The target is a lipase domain-containing protein from a nematode of the order Rhabditida, and the chain shown may be a single domain of it.

Target sequence: MIIAVRQYTGTRVDVIAYGMGSPLARKAILGGDCVDTREILGPPLTELIDTYLSVAGANYGMISCFIPIPVGACNRRTGLHCRSTFLQDINGQTRYEGTFVFSIFSDSDEKIGYRGCGTLLSPIRGETGFVKKEFLSHDLTIHKTYEMQRNFIQKQRPF

Starting binder, a 63-residue minibinder: RIIFINDDDPDIPLEEVLAELRRAMAPDGRPYREVIGDKLILVTRDDDGNVYVNIRPRRRRRH

Predicted structure:
């Protein structure tokens, strides 16, 4: 299956990806081969992305997926187990998500978690910058930081 | 424009969803709703041209 991507009208776009949407968006930007079907997605979309922002993203796995028999959304092929083929694919390269790459995350996110498999789960390796919040739940990390999200997109800084 | 991506279900077939997400990044895309396997993809746009991509489980079975 060949994936066609239309040329943007000369204006780059910004991406804000939430939670489990961030690993998916990162793969969409990375392109290459599908890890499950080996279909070719196409070339990287990196040049089309100005600012990439992950908020409470499951970029290196999801804590609830670190179980002995990971199935479903946690499966080891396309799921969010930290050693899944999918996560190994998107984390095999760095700094492809856009011109500026940022993350907002919390040390208390109960859905994604904070640390697992020897790494922090949300900040993106090679990113331009990040903000770590303390004590915020997954949903509060997203809903209490809208102004910070806007600042990252508009000014490439949190404030 | 800003592309907002939210995914409540990152299960298989993940790669088919990726094809639709890459299409949704096109600046002239239309609002649409599509079912791929057990996922629903909804792409909407606002008057400012921002794109909202919502990916979630297909609600086919209560029974």
């Amino acid at each position: 299956m060949i994936i066609a991507v239309r040329q943007y009208t000369g204006t780059r776009v910004d991406v804000i990806a939430y939670g489990m949407g961030s690993p998916l968006a990162r793969k969409a930007i990375l392109g290459g081969d599908c890890v499950d079907t080996r279909e070719i997605l196409g070339p990287p979309l990196t040049e089309l992305i100005d600012t990439y922002l992950s908020v409470a993203g499951a970029n290196y796995g999801m804590i609830s997926c670190f179980i002995p028999i990971p199935v479903g959304a946690c499966n080891r092929r396309t799921g969010l187990h930290c050693r899944s083929t999918f996560l190994q694919d998107i984390n095999g390269q760095t700094r492809y998500e856009g011109t500026f790459v940022f993350s907002i995350f919390s040390d208390s996110d109960e859905k994604i978690g904070y640390r697992g498999c020897g790494t922090l789960l949300s900040p993106i390796r090679g990113e331009t910058g990040f903000v770590k919040k303390e004590f915020l739940s997954h949903d509060l990390t997203i809903h209490k930081t809208y102004e910070m999200q806007r600042n990252f997109i508009q000014k490439q800084r949190p404030f | 424009r800003i592309i907002f991506i939210n995914d409540d279900d990152p299960d298989i077939p993940l790669e088919e969803v990726l094809a639709e997400l890459r299409r949704a990044m096109a600046p002239d895309g239309r609002p649409y709703r599509e079912v791929i396997g057990d996922k629903l993809i909804l792409v909407t746009r606002d008057d400012d041209g921002n794109v909202y991509v919502n990916i979630r489980p297909r609600r086919r079975r209560r029974h």

The site combines a strand edge, a helix and the loops beside them. The binder's first strand pairs with the target strand D14 to Y18 through backbone hydrogen bonds. The binder's first helix lays V17, L18, L21 and M25 over a hydrophobic patch formed by target L24, A28 and I29, while binder L14 reaches target T78 and F86. All structures and binding outcomes here are computational estimates, and none has been measured. Each candidate is made by substituting binder residues in the incumbent, the best design so far.

Carrying N6->F, the binder is predicted to be weaker than the incumbent. Binder N6 sits in the first strand and only grazes target Y18. The candidate has no reliably modelled position on the target, so the contacts cannot say why the aromatic ring does poorly.

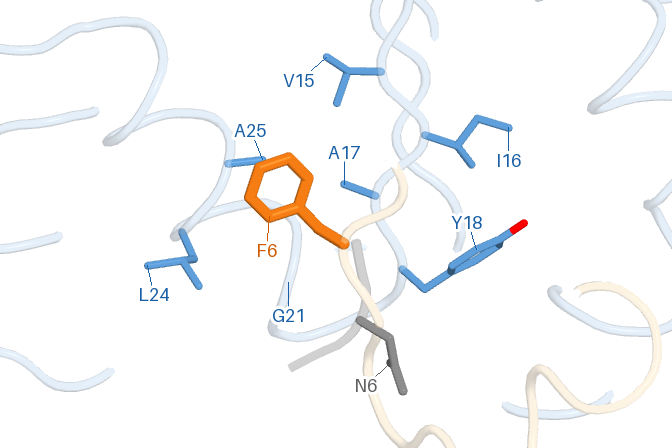
Binder N6->F near target Y18 and G21, with the old side chain gray, the new one orange and target residues blue. Only one of the repeated predictions is pictured each time, with dashes for its possible hydrogen bonds; some don't hold up in repeat predictions, and the text doesn't count them.

Introducing R1->E + R22->L lowers the predicted affinity. Binder R1 makes a backbone hydrogen bond with target D14, while binder R22, in the first helix, hydrogen-bonds to the backbone of target A28, L41 and P43. A leucine side chain cannot donate such bonds, which may be the cost, but no dependable complex emerges and the charge reversal at position 1 could also matter.

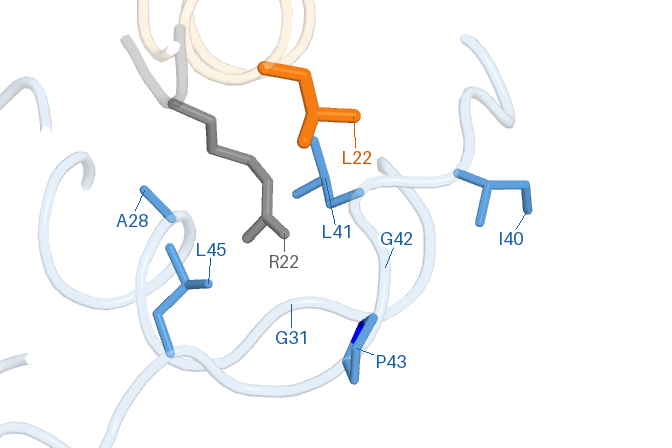
Binder R22->L beside target A28, L41, G42 and P43.

Setting I3->M + I5->T + V17->R + L18->I against the incumbent, the predicted advantage goes to the incumbent. All four original side chains are hydrophobic and touch the target: I3 at target V13, I5 at target A17, G21 and A25, and V17 and L18 around target L24. Polar threonine and charged arginine plausibly suit these surfaces badly, though the candidate cannot be placed with confidence and no substitution is isolated.

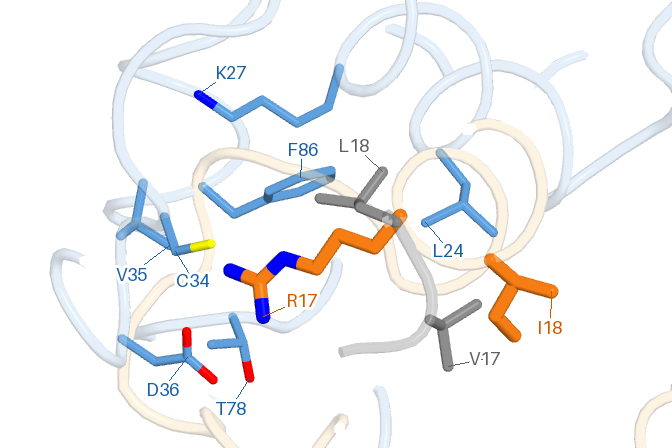
Binder L18->I and V17->R, laid onto the incumbent's pose, near target L24, K27 and F86.

With I3->P + R22->H, the binder is expected to be weaker than the incumbent. Binder I3 pairs through its backbone with target D14 and I16, and proline lacks the amide hydrogen that such pairing uses. Histidine is also shorter than the arginine that reaches the target loop at L41 to P43. Either could explain why the candidate finds no convincing fit.

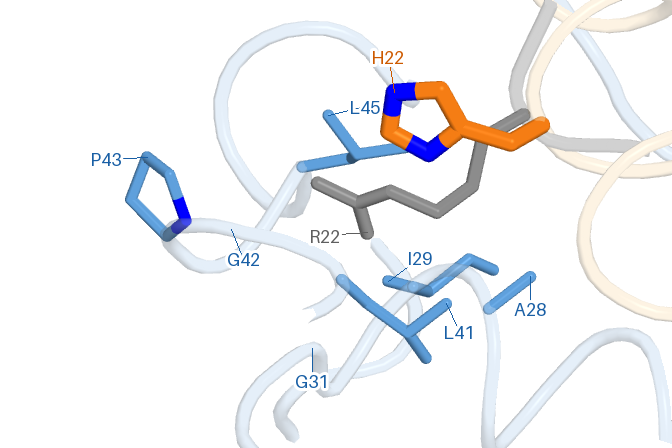
Binder R22->H with target A28, L41, P43 and L45.

Introducing P10->S + R22->Y + P27->A + D28->S leaves the predicted affinity about the same, so the incumbent stays. Binder Y22 covers target A28, L41, G42 and L45 as arginine did, but keeps only the hydrogen bond to target P43. The three loop positions make little or no contact before or after, and binder D7 and E15 gain contacts elsewhere. A large side chain with a hydrogen-bond donor seems workable at position 22, at least in this combination.

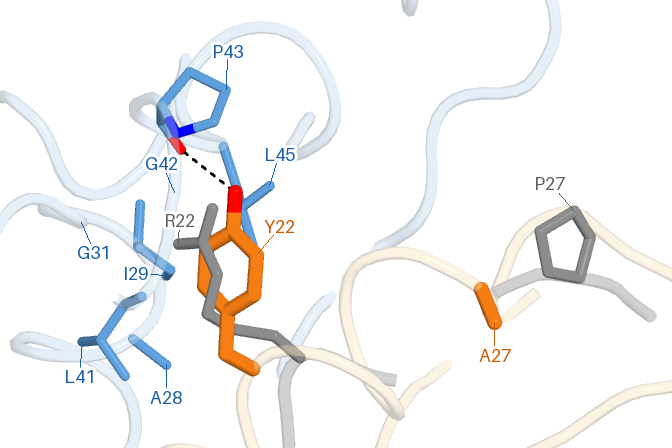
Binder R22->Y and P27->A, with target A28, L41, P43 and L45.

Between I5->Y + V17->E and the incumbent, predicted binding favors the incumbent. Binder I5 fits against the small target residues A17, G21 and A25, where tyrosine may be too bulky. Glutamate at binder position 17 would put a charge beside hydrophobic target L24. Both explanations are inferences, since the candidate's placement is uncertain.

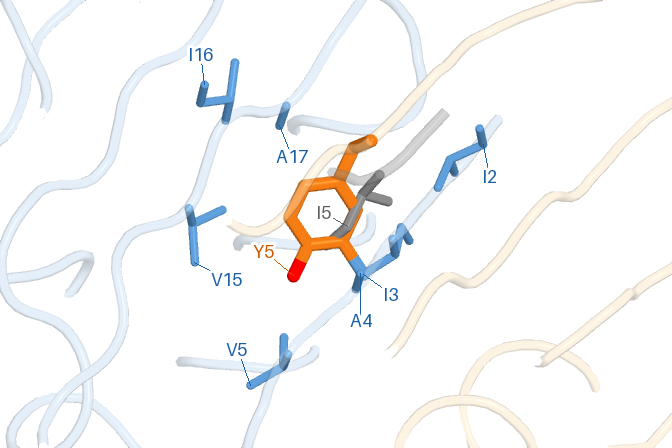
Binder I5->Y with target V5, V15, I16 and A17.

Carrying D8->E + L14->I + L21->K + D28->G, the binder is computed to be weaker than the incumbent. Binder D8 only brushes target M20 and D28 has no lasting contact, whereas L14 rests on target T78 and F86, and L21 on target L24 and A28. Lysine in that hydrophobic patch is the natural suspect, but there is no trustworthy complex to separate it from the other changes.

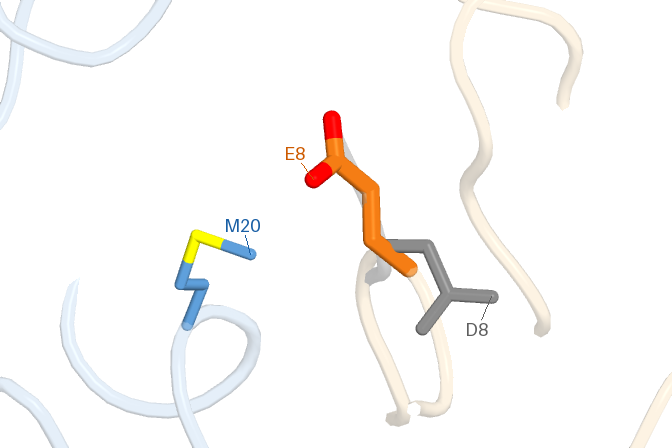
Binder D8->E next to target M20.

Introducing E15->D makes little difference to the predicted affinity, and the incumbent is kept. Binder E15, at the start of the first helix, lies against target C34 and D36, close to the latter's negative charge. The shorter aspartate touches target C34 and T37 and avoids that close approach, while binder N6 settles onto target Y18. Either acid appears acceptable here.

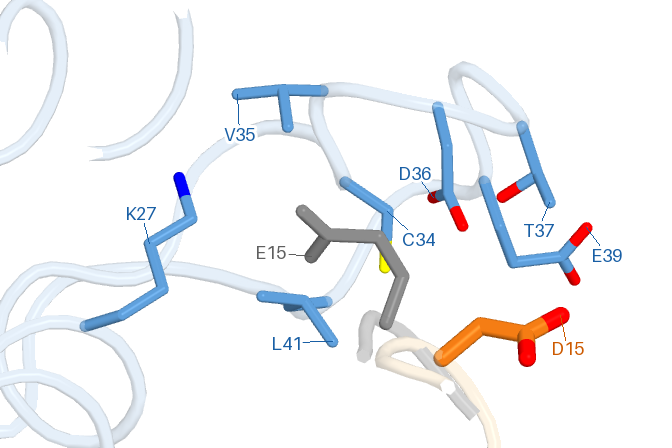
Binder E15->D among target C34, D36 and T37.

Comparing I2->L + I5->E + N6->A + I55->S with the incumbent, the incumbent has the advantage in modelled binding. Binder I2 contacts target I16 and I153, while binder N6 and I55 are marginal to the interface. Glutamate at position 5 would bury a charge where isoleucine met the target strand and helix. That is a likely cause, but the candidate gives no reliable structure, and position 5 has not been changed alone.

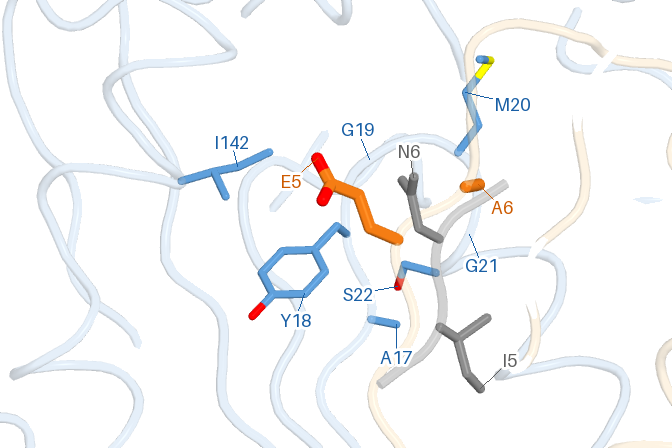
Binder I5->E and N6->A, laid onto the incumbent's pose, near target A17, Y18 and G21.

With R1->M + D7->N, the binder is predicted to be stronger, and this candidate becomes the incumbent. Binder M1 keeps the backbone bond to target D14 and adds hydrophobic contact with target V13. At the strand's other end, where D7 only skimmed the surface, N7 rests on target M20 and hydrogen-bonds to its backbone, plausibly because an amide can donate where a carboxylate cannot. Binder P27 also gains contact with target T11. The credit cannot be divided between the two substitutions.

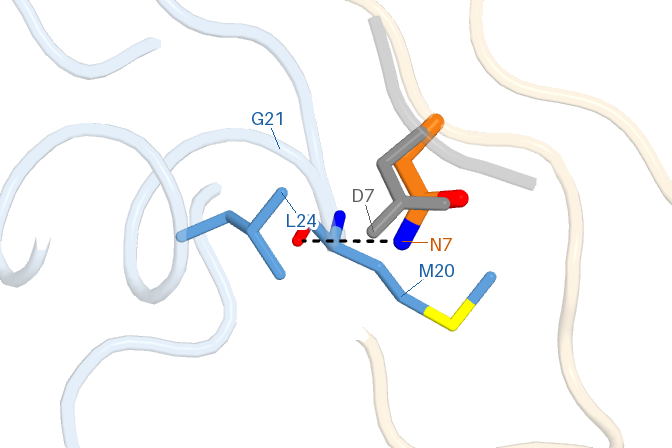
Binder D7->N beside target M20, G21 and L24.

Introducing N6->D + D11->G + I12->T + A19->K greatly increases the predicted affinity, and all four are carried forward. Binder I12 hardly reached the target, but T12 sits against target T78 and hydrogen-bonds to it through both backbone and side chain. Positions 6, 11 and 19 remain in light contact, though a flexible G11 may help the loop turn into place. Binder L14 gains a backbone hydrogen bond to target D36 and recovers its packing on target T78 and F86, while binder N7 loses its hold on target M20. Threonine is the most visible contributor, but it is not tested alone.

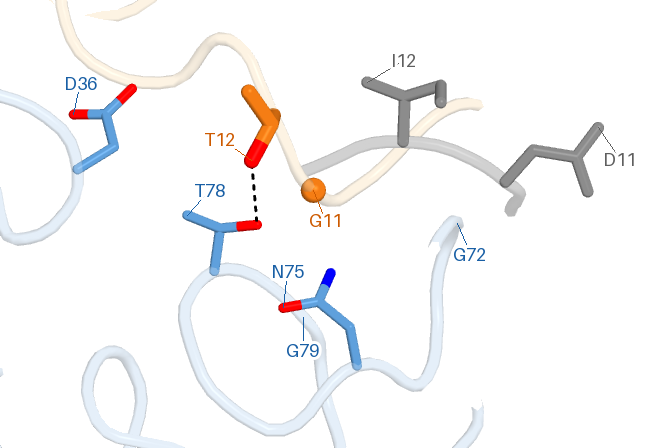
Binder I12->T and D11->G, with the old binder laid onto the new pose, near target G72, N75 and T78.

Setting I2->T + N7->D + P10->E + G11->D against the incumbent gives the incumbent a large predicted advantage. Binder T2 no longer reaches target I153, and D7 trades target L24 for M20. Binder E10 keeps target M20 but gives up the contacts proline made with target A73 and L80. The binder shifts, losing the hydrogen bonds from T12 to target T78 and from E15 to target D36. Adding three acids to an already acidic stretch may distort the loop, although the change at position 2 could share the blame.

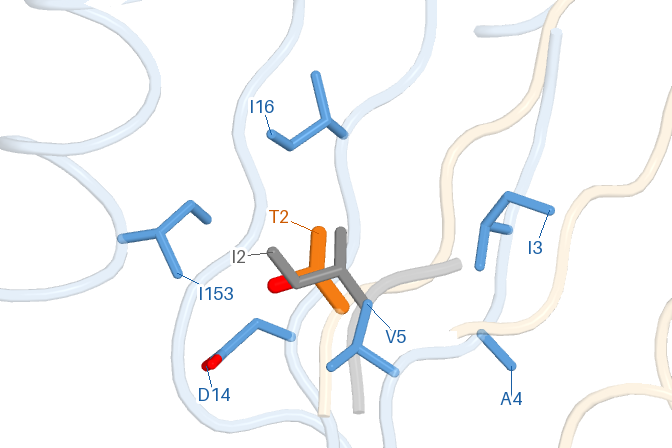
Binder I2->T with target D14, I16 and I153.

Carrying F4->W + P10->Y, the binder is expected to be far weaker than the incumbent. Locally, both larger rings add contacts: W4 keeps target I16 and Y18 and reaches target Y146, while Y10 extends to target L24 and F86 and hydrogen-bonds to the target backbone. However, binder T12 loses its hydrogen bonds to target T78, and binder N7 leaves target L24. The likely lesson is that new contacts at a substituted position can be worth less than those displaced nearby.

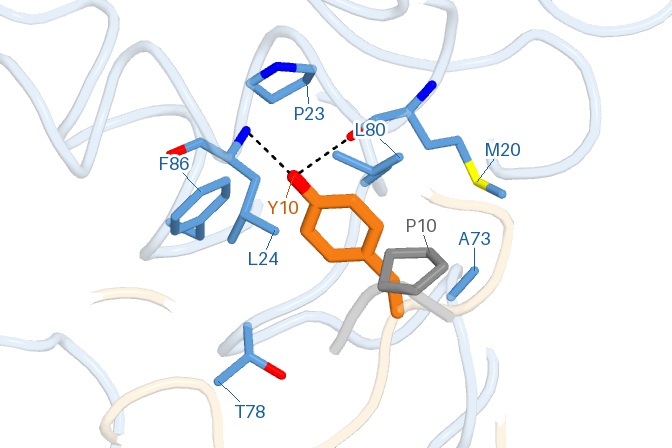
Binder P10->Y among target M20, L24, A73, L80 and F86.

Introducing D9->A raises the predicted affinity, making this candidate the incumbent. Neither side chain at this loop position has a persistent contact with the target, so the effect appears indirect. Binder N7 regains its hydrogen bond to the backbone of target M20, and binder L14 now also leans on target D36. Removing a charge may let the loop settle better, but the contacts do not establish the mechanism.

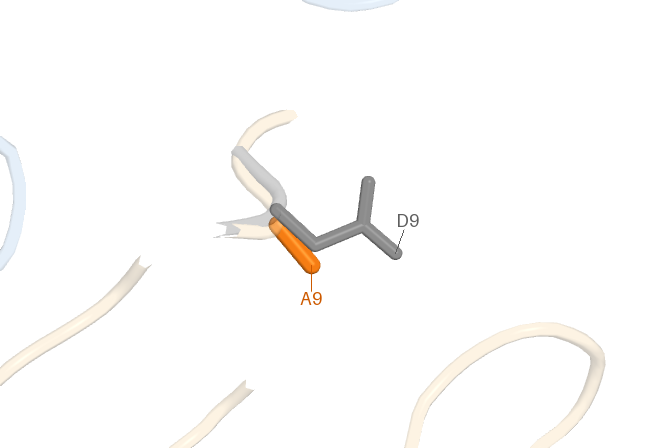
Binder D9->A, with no target residue close enough to be drawn.

Between I3->H + F4->L and the incumbent, computed binding favors the incumbent. Binder I3 and F4 normally lie along the target strand, contacting target V13, I16 and Y18. In the candidate the binder moves, so that H3 meets target T78 and L4 meets target L24 and L80. The backbone pairing at binder positions 1 and 3 disappears, and new contacts from binder M25 and V51 apparently do not compensate. This suggests that side chains help hold even a backbone interaction in place.

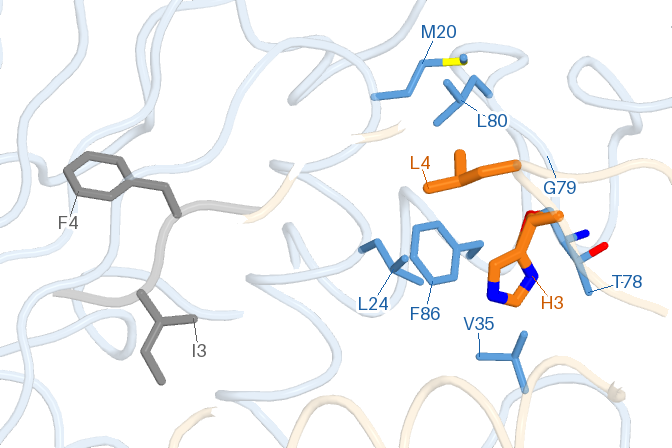
Binder I3->H and F4->L, with the old binder laid onto the new pose, near target L24, T78 and L80.

With V17->L, the binder is predicted to be weaker than the incumbent. Binder V17 touches target L24 from the first helix, whereas leucine, although larger and also hydrophobic, keeps no stable target contact. Shape seems to matter here as well as hydrophobicity.

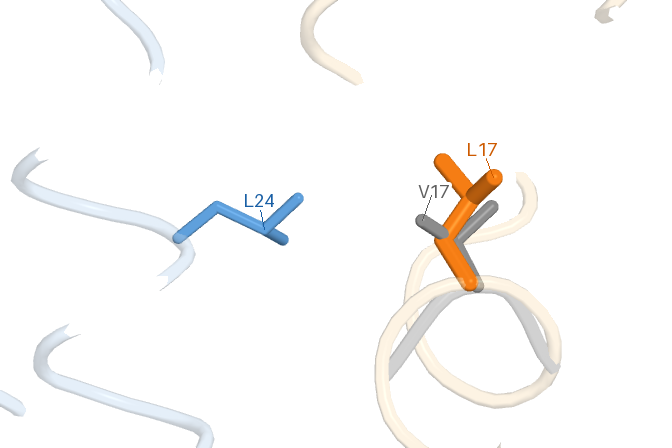
Binder V17->L beside target L24.

Introducing E15->K decreases the predicted affinity, so the incumbent stands. Binder E15 now lies close to the like charge of target E39, and lysine turns that encounter into a salt bridge while keeping the backbone bond to target D36. However, it loses glutamate's packing and hydrogen bond with target T37. Since aspartate also touched T37 and tied on an earlier incumbent, that contact may be worth more than the charge pair.

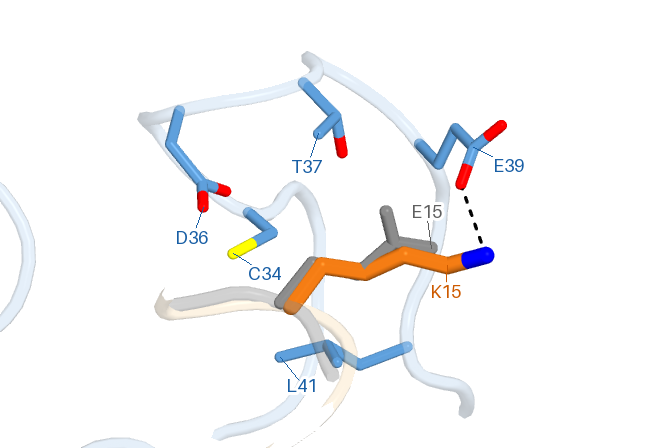
Binder E15->K with target D36, T37 and E39.

The best design overall is the D9->A candidate, which carries R1->M + N6->D + D7->N + D9->A + D11->G + I12->T + A19->K relative to the start. Its interface is modelled with confidence, and it is predicted to bind far better than the starting binder.

Final sequence: MIIFIDNDAPGTPLEEVLKELRRAMAPDGRPYREVIGDKLILVTRDDDGNVYVNIRPRRRRRH

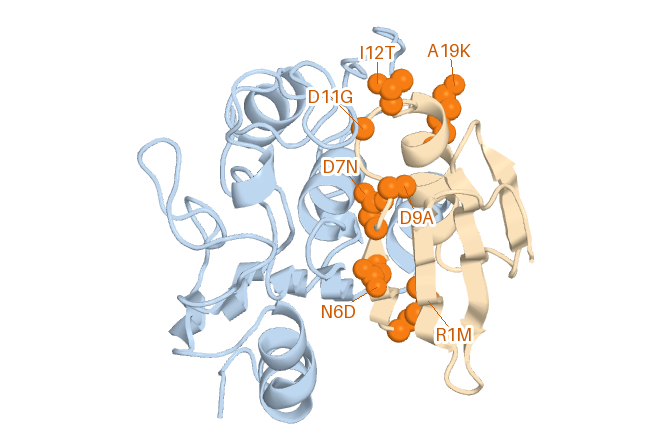
The whole final complex, with the target pale blue, the binder pale orange and the side chains that differ from the start shown as orange spheres.

Against this target, the predictions favor a binder whose first strand pairs with target D14, I16 and Y18 and presents hydrophobic side chains, as M1, I2, I3, F4 and I5 do. They also favor a hydrophobic helix face, with V17, L18, L21 and M25 over target L24, A28 and I29. Beside it, position 22 suits a large hydrogen-bond donor, arginine or perhaps tyrosine, that reaches the backbone of target P43.

Between strand and helix, the favored residues are mostly compact: N7 bonding to target M20, P10 against target A73 and L80, small neutral residues at 9 and 11, and T12 bonding to target T78. Binder L14 covers target F86, and an acid at 15 meets target T37. Acids are not unwelcome everywhere, since the final binder has D6, and its D8 forms a salt bridge with target K111.

The predictions disfavor proline or polar residues in the paired strand, charges on the hydrophobic helix face, and added acids or bulk around position 10 that accompany the loss of the bonds to target T78, though these lessons come from combined substitutions. Single substitutions argue more directly against phenylalanine at 6, lysine at 15 and leucine at 17.